# Changing a nanobody against an OmpA family protein

The target is an OmpA family protein from Cytophagales, possibly a single domain of it: MVRILRDYPTVEILIGGHTDNQGDPALNLKLSEDRVNEVKKYLVSKGIDAKRLTTQGFGGTEPIASNDQEETRRFNRRVEFTITKK

The starting binder is a nanobody of 115 residues: EVQLVESGGGLVQAGESLRLSCAASGSISSLQVWGWYRQPPGKQREGVAAIFSDGTTNYAESVKGRFAISKANAKNTVYLQMNSLRPEDTAVYYCKVFEGFIAYWGQGTQVTVSS

Modelled complex:
Amino acid sequence: MVRILRDYPTVEILIGGHTDNQGDPALNLKLSEDRVNEVKKYLVSKGIDAKRLTTQGFGGTEPIASNDQEETRRFNRRVEFTITKK
Amino acid sequence: EVQLVESGGGLVQAGESLRLSCAASGSISSLQVWGWYRQPPGKQREGVAAIFSDGTTNYAESVKGRFAISKANAKNTVYLQMNSLRPEDTAVYYCKVFEGFIAYWGQGTQVTVSS
């Protein structure tokens, strides 16, 4: 991700945090928010302008795989980067 | 860079079928996950179907048995076959590719199912 942001200096991104649906939804929202804030801190430490980086936690509300089995549920525990401006 | 172009939305009657297509431009690695999401009127966006690079598929419970996701690797295209459509399937449908931790989204295509 750092290389892409350096190679394309006008790009802005949303850093989206996601969990599976296990446990307390409110805790999962906070966990997902905390995780992406740490990712943003890392990118800023690598010289990326903080104004290019937006963070949002989604908790478990946007699954990309079934939450019914650990084999597929683990894919929901993820960070997504979405390009918001080119 | 990947761009996604969705097509196949429209107005249909309950019980009818539609096929959505999502074509990707650009180079995509073999490790991508494709998904379809929808946003019903006044509701949060929800996952509908996903297909992984190994061909494994996943569906929301509300669409199991009615919808089918498939991928044409030679065309960099994913499809959503929607059968036995219901008014509650009315939504804007979005294609998404998740690759190398980057999510690429399509513009959305409206699907409206009348009773």

The target site includes a strand from Arg78 to Thr82, a loop from Thr61 to Ser66, helical residues Thr72 and Phe75, and Met1 and Ile4 at the N-terminus. Numbering runs sequentially along each chain, with no antibody scheme.

Every structure and outcome here is a computational prediction, and none comes from an assay. Each variant is made from, and compared with, the template, meaning the best design so far. The first template is the starting nanobody, which cannot be placed reliably on the target.

## I102T

This change puts a smaller, polar threonine in place of Ile102 in the binder's CDR3, which has no dependable contacts. Is the variant predicted to bind the target worse?

Yes, worse. Its position is just as uncertain, so contacts cannot explain the difference.

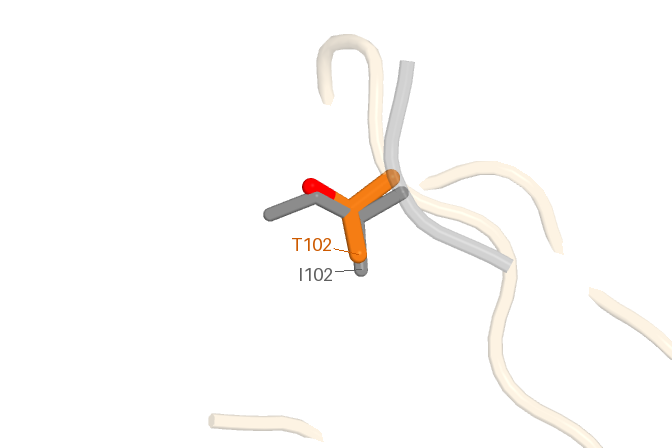
I102T, with the old binder laid onto the new pose, in a scheme of gray for old side chains, orange for new and blue for target residues, none of which is close enough to draw here. The close-ups each come from a single predicted structure, whose polar contacts are dashed; the discussion ignores those that don't recur across predictions.

## F98L + F101I

Two CDR3 phenylalanines, neither with a known partner, become smaller aliphatic residues. Would this strengthen the modelled grip?

Yes, it does, and the variant becomes the template. A defined pose appears, with Leu98 against the target's Ile64 and Glu80. Ile101 rests on target Phe81, and their backbones share a hydrogen bond. Removing aromatic bulk may let CDR3 approach the strand, though neither change can be credited alone.

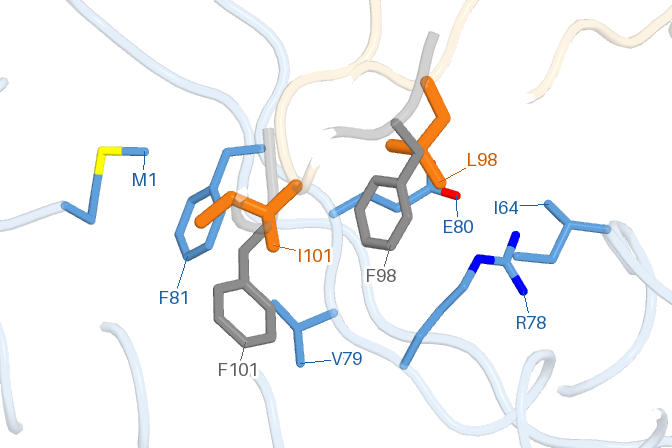
F98L + F101I near target Ile64, Glu80 and Phe81.

## I101L + I102R

The binder's Ile101, bonded to the backbone of target Phe81, becomes leucine. Ile102, which only brushes target Met1 and Phe81, becomes arginine. Does this weaken predicted binding?

Yes, severely, and no reliable pose remains. A long, charged side chain may be unwelcome beside those nonpolar residues, but leucine's different branching could also contribute.

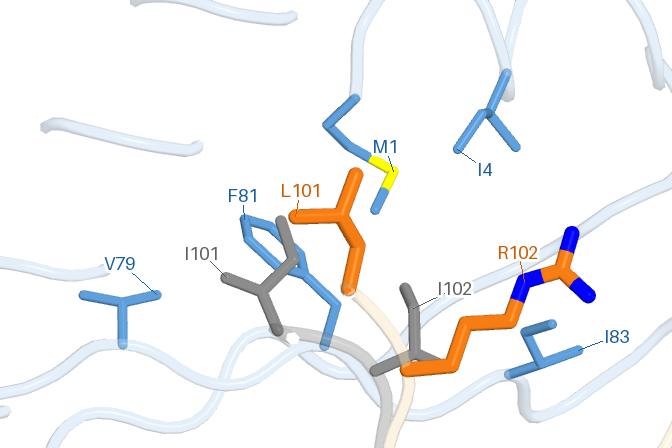
I101L + I102R laid onto the template's pose, near target Met1, Ile4 and Phe81.

## S29F + I101T

Ser29 in CDR1, which has no lasting target contact, becomes phenylalanine, while the binder's Ile101, lying on target Phe81, becomes threonine. Is any binding benefit expected?

None, as the pair is a predicted liability. Phe29 finds no steady partner, and Thr101 keeps both the backbone bond and the packing. The contacts do not explain the loss.

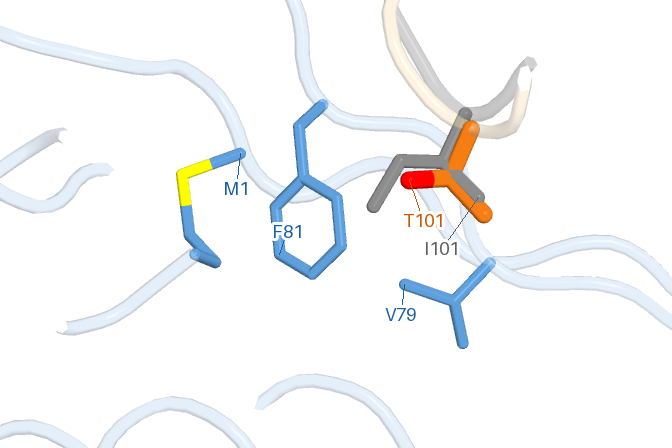
I101T near target Met1, Val79 and Phe81.

## N58H

Asn58 in CDR2 lies against the target's Ala65 and Ser66 and hydrogen bonds to the Ser66 backbone. With histidine there, is binding expected to be worse?

Yes, worse, and the binder's placement becomes uncertain. The ring may be unable to reproduce the amide's hydrogen bond, on which this template could depend.

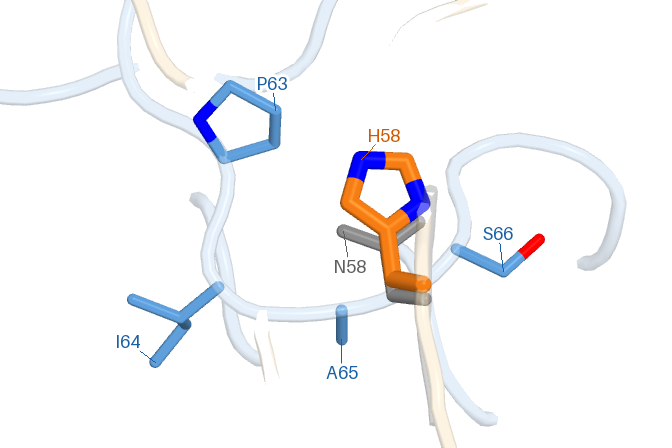
N58H beside the target loop from Pro63 to Ser66.

## I101Y

Tyrosine replaces the binder's Ile101, which touches target Phe81 and bonds to its backbone. Would the ring strengthen the predicted grip?

No, it weakens it. Tyr101 keeps both interactions, but the binder's Gly47 loses a backbone hydrogen bond with target Thr61, and its Phe52 trades target Ile64 for Phe75. The larger side chain seems to shift the whole binder.

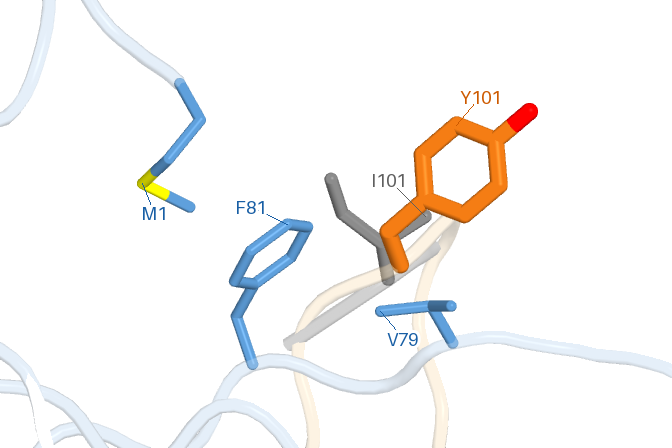
I101Y near target Met1, Val79 and Phe81.

## T56M + N58H + I101S

In CDR2, Thr56, with no steady contact, becomes methionine, and Asn58, on target Ala65 and Ser66, becomes histidine. In CDR3, Ile101, on target Phe81, shrinks to serine. Does this weaken modelled binding?

No, it strengthens it, and this is the new template. Met56 reaches the target's Thr72 and Phe75, His58 lies on Ile64 and Ala65, and Ser101 keeps the bond and packing with Phe81. The binder's Phe52 adds target Phe75 and its Ile102 settles on Met1, although the bond from Gly47 to target Thr61 goes.

Since N58H alone was unfavorable, the gain probably depends on its companions. Methionine's flexible, nonpolar chain plausibly suits the helix surface, but its effect is not isolated.

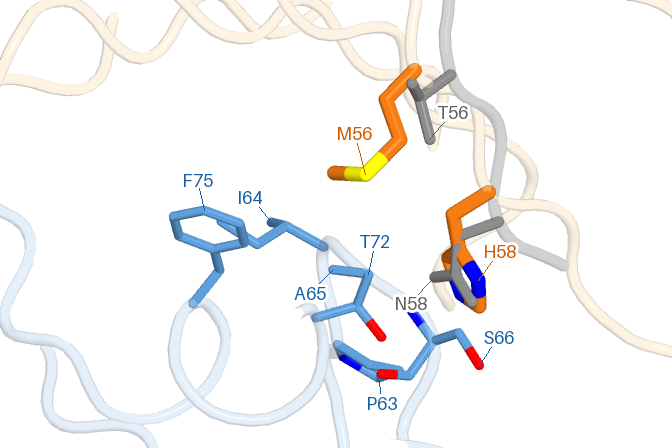
T56M and N58H near target Ile64, Ala65, Thr72 and Phe75.

## L98V + I102R

The binder's Leu98, against target Glu80, shortens to valine, and Ile102, against target Met1, becomes arginine. Is there any predicted benefit?

None. The pair is a major liability and leaves no trustworthy pose. Valine may not reach Glu80, and arginine again brings charge to a nonpolar spot, so either could be responsible.

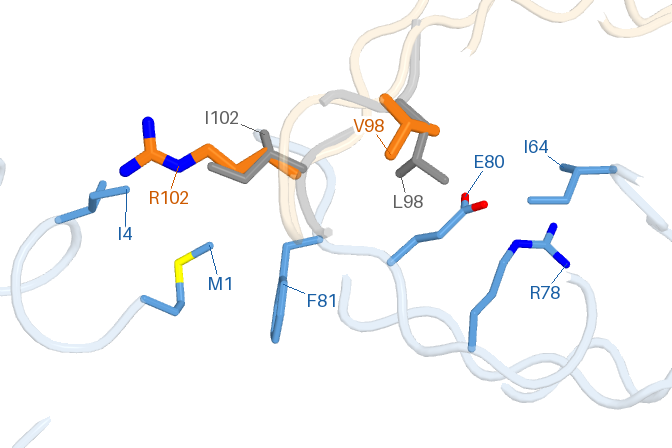
L98V + I102R laid onto the template's pose, near target Met1, Glu80 and Phe81.

## L98M + I102V

The same binder residues, Leu98 on target Glu80 and Ile102 on target Met1, now become methionine and valine. Is this variant predicted to bind worse?

Yes, far worse, with no settled placement. Both changes preserve nonpolar character, which suggests that shape matters at one or both positions.

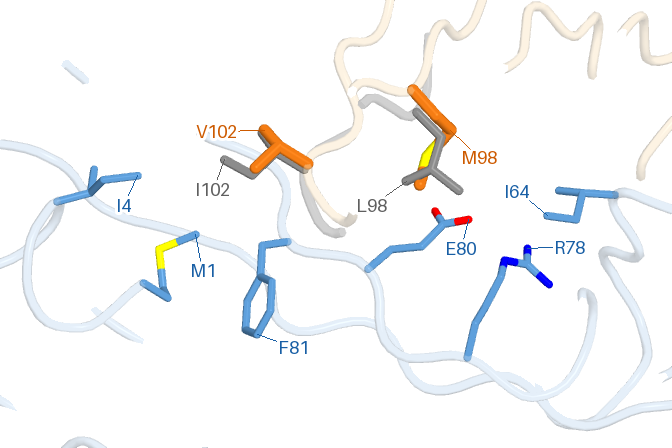
L98M + I102V near target Met1, Ile64 and Glu80.

## F52S + K96N

Phe52 in CDR2, which covers the target's Ile64, Ala65 and Phe75, becomes serine. Lys96 in CDR3, which forms a salt bridge with target Glu80 while sitting near the like-charged Arg78, becomes asparagine. Would this strengthen the computed grip?

No, it weakens it greatly, and the binder cannot be positioned reliably. Losing a ring and a salt bridge together probably outweighs any relief of repulsion from Arg78.

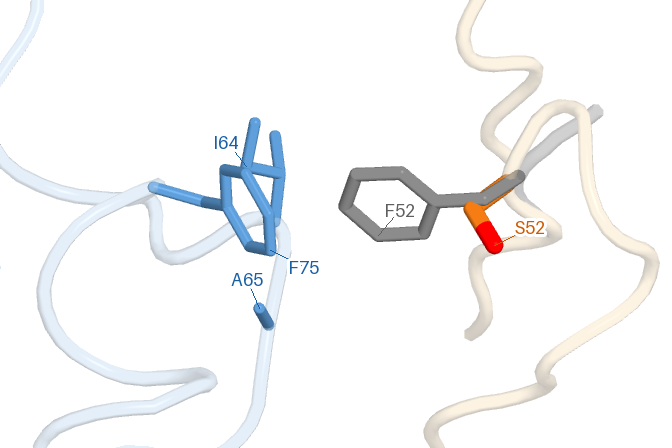
F52S laid onto the template's pose, near target Ile64, Ala65 and Phe75.

## F52W + A103V

The binder's Phe52, on target Ile64, Ala65 and Phe75, grows to tryptophan. Ala103 in CDR3, which touches target Glu80 and shares a backbone hydrogen bond with Phe81, grows to valine. Does this weaken predicted binding?

Yes, sharply, and the defined pose disappears. Both changes add bulk where the chains already meet, so crowding at either is a reasonable guess.

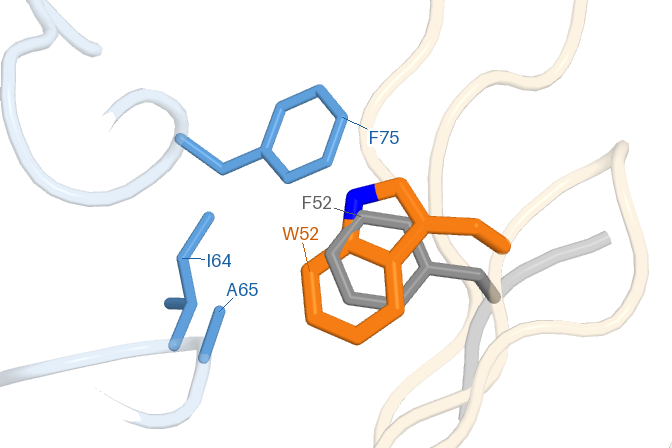
F52W near target Ile64, Ala65 and Phe75.

## S101L + I102Q

Leucine replaces the binder's Ser101, partner of target Phe81, and glutamine replaces Ile102, which rests on target Met1. Is any benefit modelled?

None, and the predicted cost is large. No convincing pose is found. As with I101L + I102R, leucine at 101 arrives with a polar neighbor at 102, so their effects cannot be separated.

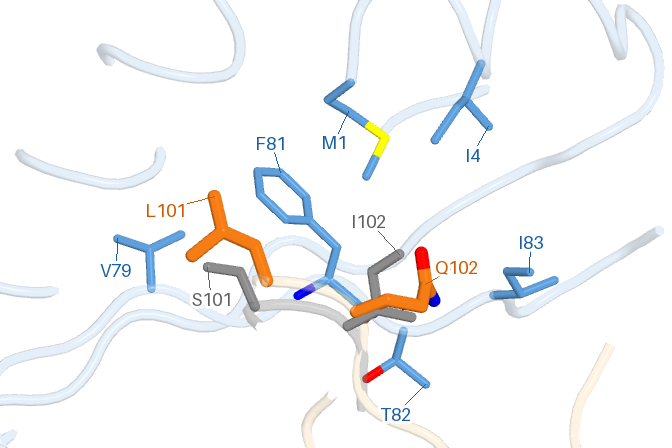
S101L + I102Q near target Met1, Ile4 and Phe81.

## L98I + A103S

The binder's Leu98 and Ala103 both touch target Glu80, and Ala103 also bonds to the Phe81 backbone. With isoleucine at 98 and serine at 103, is binding expected to be worse?

Yes, much worse, and the placement is no longer dependable. Moving a branch and adding a hydroxyl are small alterations, so the fit around Glu80 appears to be tight.

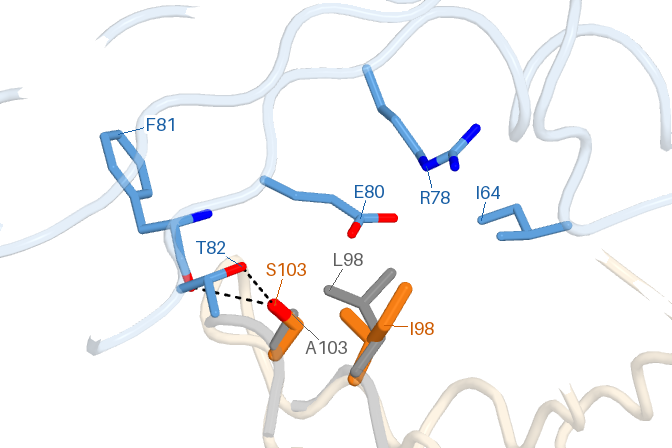
L98I + A103S near target Ile64, Glu80 and Phe81.

## K96Y + S101D + I102L

Three CDR3 residues change. Lys96, salt-bridged to target Glu80, becomes tyrosine, Ser101, on target Phe81, becomes aspartate, and Ile102, on target Met1, becomes leucine. Would this strengthen the predicted grip?

No, it weakens it drastically, leaving no clear pose. Removing a positive charge and adding a negative one may make CDR3 a poor partner for Glu80, though no single change is isolated.

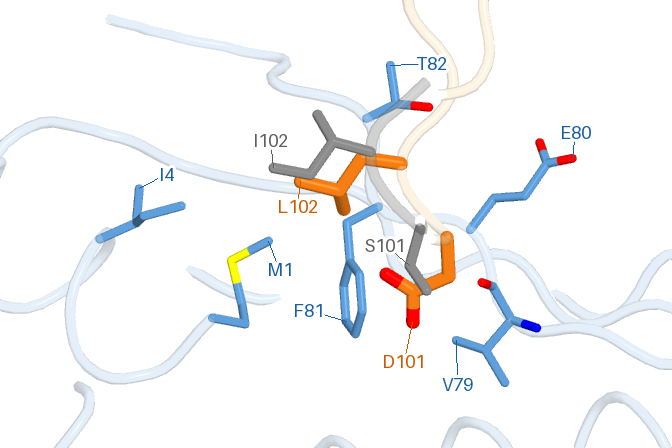
K96Y + S101D + I102L, with positions 101 and 102 laid onto the template's pose near target Met1, Glu80 and Phe81.

## D54N + S101T

Asp54 in CDR2, without a steady target contact, becomes neutral asparagine, and the binder's Ser101, on target Phe81, becomes threonine. Does this weaken modelled binding?

No, binding looks unaffected, and the template stays. Asn54 also finds no steady partner, while Thr101 preserves the bond and packing with Phe81. There seems to be room for the extra methyl group.

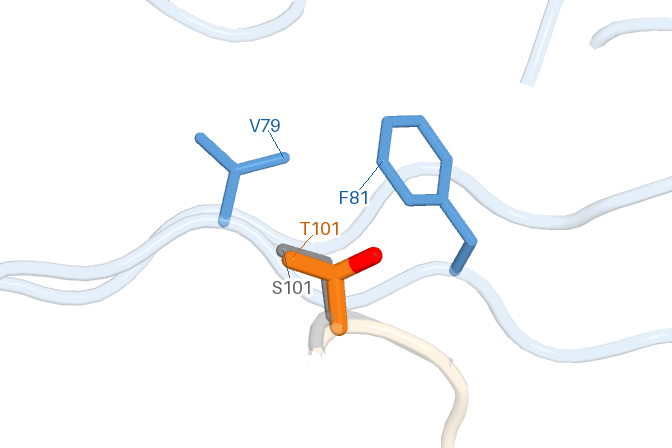
S101T near target Val79 and Phe81.

## H58Y

Tyrosine replaces His58 in CDR2, which lies on the target's Ile64 and Ala65. Is there any binding benefit?

Yes, a predicted benefit, and the variant becomes the template. Tyr58 extends across target Pro63, Ile64, Ala65 and Ser66. Its larger ring probably helps by covering more of the loop, including proline, a common partner for aromatic side chains. This gain belongs to a single change.

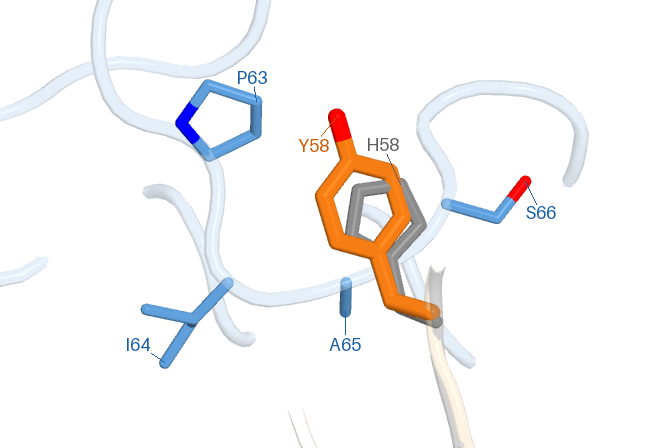
H58Y beside target Pro63, Ile64, Ala65 and Ser66.

## F52H + E99Q

The binder's Phe52, on target Ile64, Ala65 and Phe75, becomes histidine. Glu99 in CDR3, with no lasting contact, becomes glutamine. Is this variant predicted to bind worse?

No, better, and it becomes the template. His52 exchanges the packing for a hydrogen bond to the backbone of target Ile64, while Tyr58 lets go of target Ser66. Gln99 has no steady partner. A compact, polar ring may suit the loop's backbone, but removing the charge at 99 could also help.

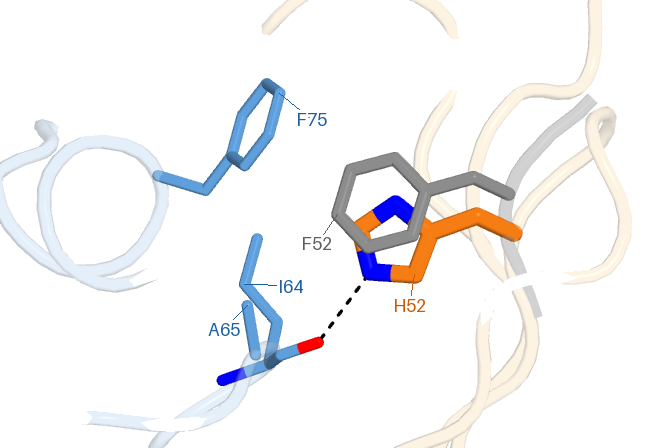
F52H near target Ile64, Ala65 and Phe75.

## S101V + A103P

The binder's Ser101 and Ala103 each share a backbone hydrogen bond with target Phe81, and they touch Phe81 and Glu80 respectively. Would valine at 101 and proline at 103 strengthen the computed grip?

No, they weaken it. Val101 retains its interactions, whereas Pro103 touches target Glu80 and Thr82 but loses the bond. Proline has no backbone NH to donate, which makes it the likelier cause.

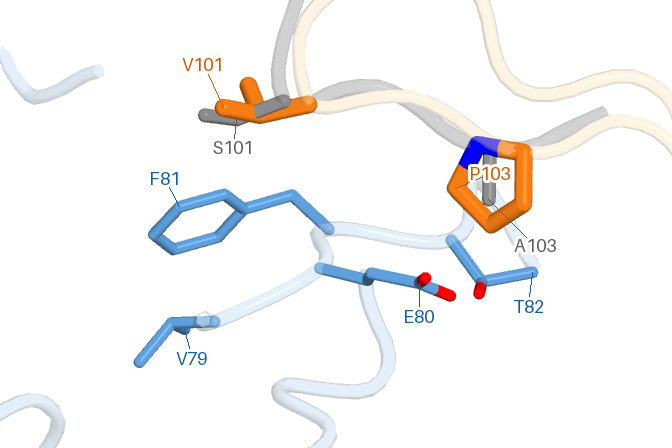
S101V + A103P along the target strand from Val79 to Thr82.

## S101T + I102V

The binder's Ser101, on target Phe81, becomes threonine. Ile102, now only grazing target Met1, Ile4 and Phe81, becomes valine. Does this weaken predicted binding?

No, binding looks about the same, and the template stays. Thr101 keeps the bond and packing, and Val102 still brushes Met1 and Phe81. That points to methionine as the likelier problem in L98M + I102V, although the templates differ.

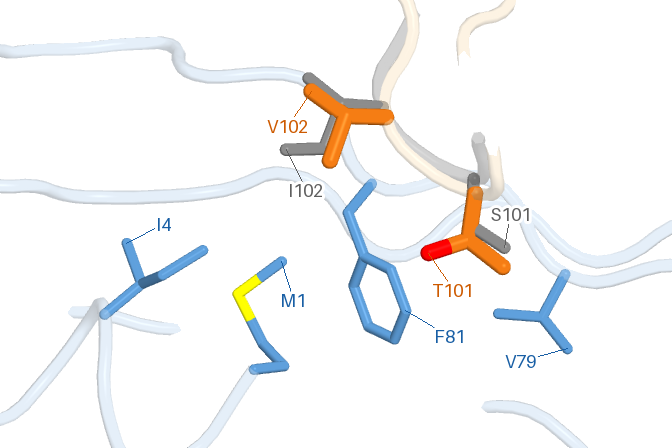
S101T + I102V near target Met1, Ile4, Val79 and Phe81.

## The resulting design

The best design overall is the F52H + E99Q variant: EVQLVESGGGLVQAGESLRLSCAASGSISSLQVWGWYRQPPGKQREGVAAIHSDGMTYYAESVKGRFAISKANAKNTVYLQMNSLRPEDTAVYYCKVLQGSIAYWGQGTQVTVSS

Relative to the start, it carries F52H + T56M + N58Y + F98L + E99Q + F101S. It is predicted to bind far better, with a confidently modelled interface.

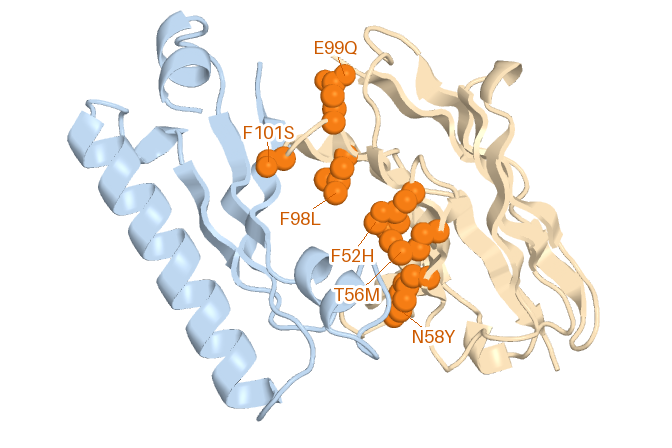
The whole final complex, with the target pale blue, the binder pale orange and the side chains that differ from the start as orange spheres.

## What this target wants from a binder

Along the target strand, the predictions favor a CDR3 that makes backbone hydrogen bonds to Phe81 from positions 101 and 103. Small serine or threonine suits 101, alanine suits 103, and isoleucine or valine suits 102. Target Glu80 is met by a positive Lys96 and a close-fitting Leu98.

On the target loop, they favor tyrosine at binder position 58 across Pro63 to Ala65, and histidine at 52 bonding to the Ile64 backbone. Met56 supplies a nonpolar contact with Thr72 and Phe75 on the helix. Unchanged binder residues complete the modelled interface: Val33 and Ala50 touch target Ile64, Tyr37 and Arg45 meet Glu62, the latter through a salt bridge, and Glu1 pairs with target Lys86.

The predictions disfavor tyrosine at 101 and polar or charged residues at 102. They also disfavor replacing Lys96, Leu98 or Ala103, and serine or tryptophan at 52, though those changes appear only in combinations, so the blame on each is uncertain.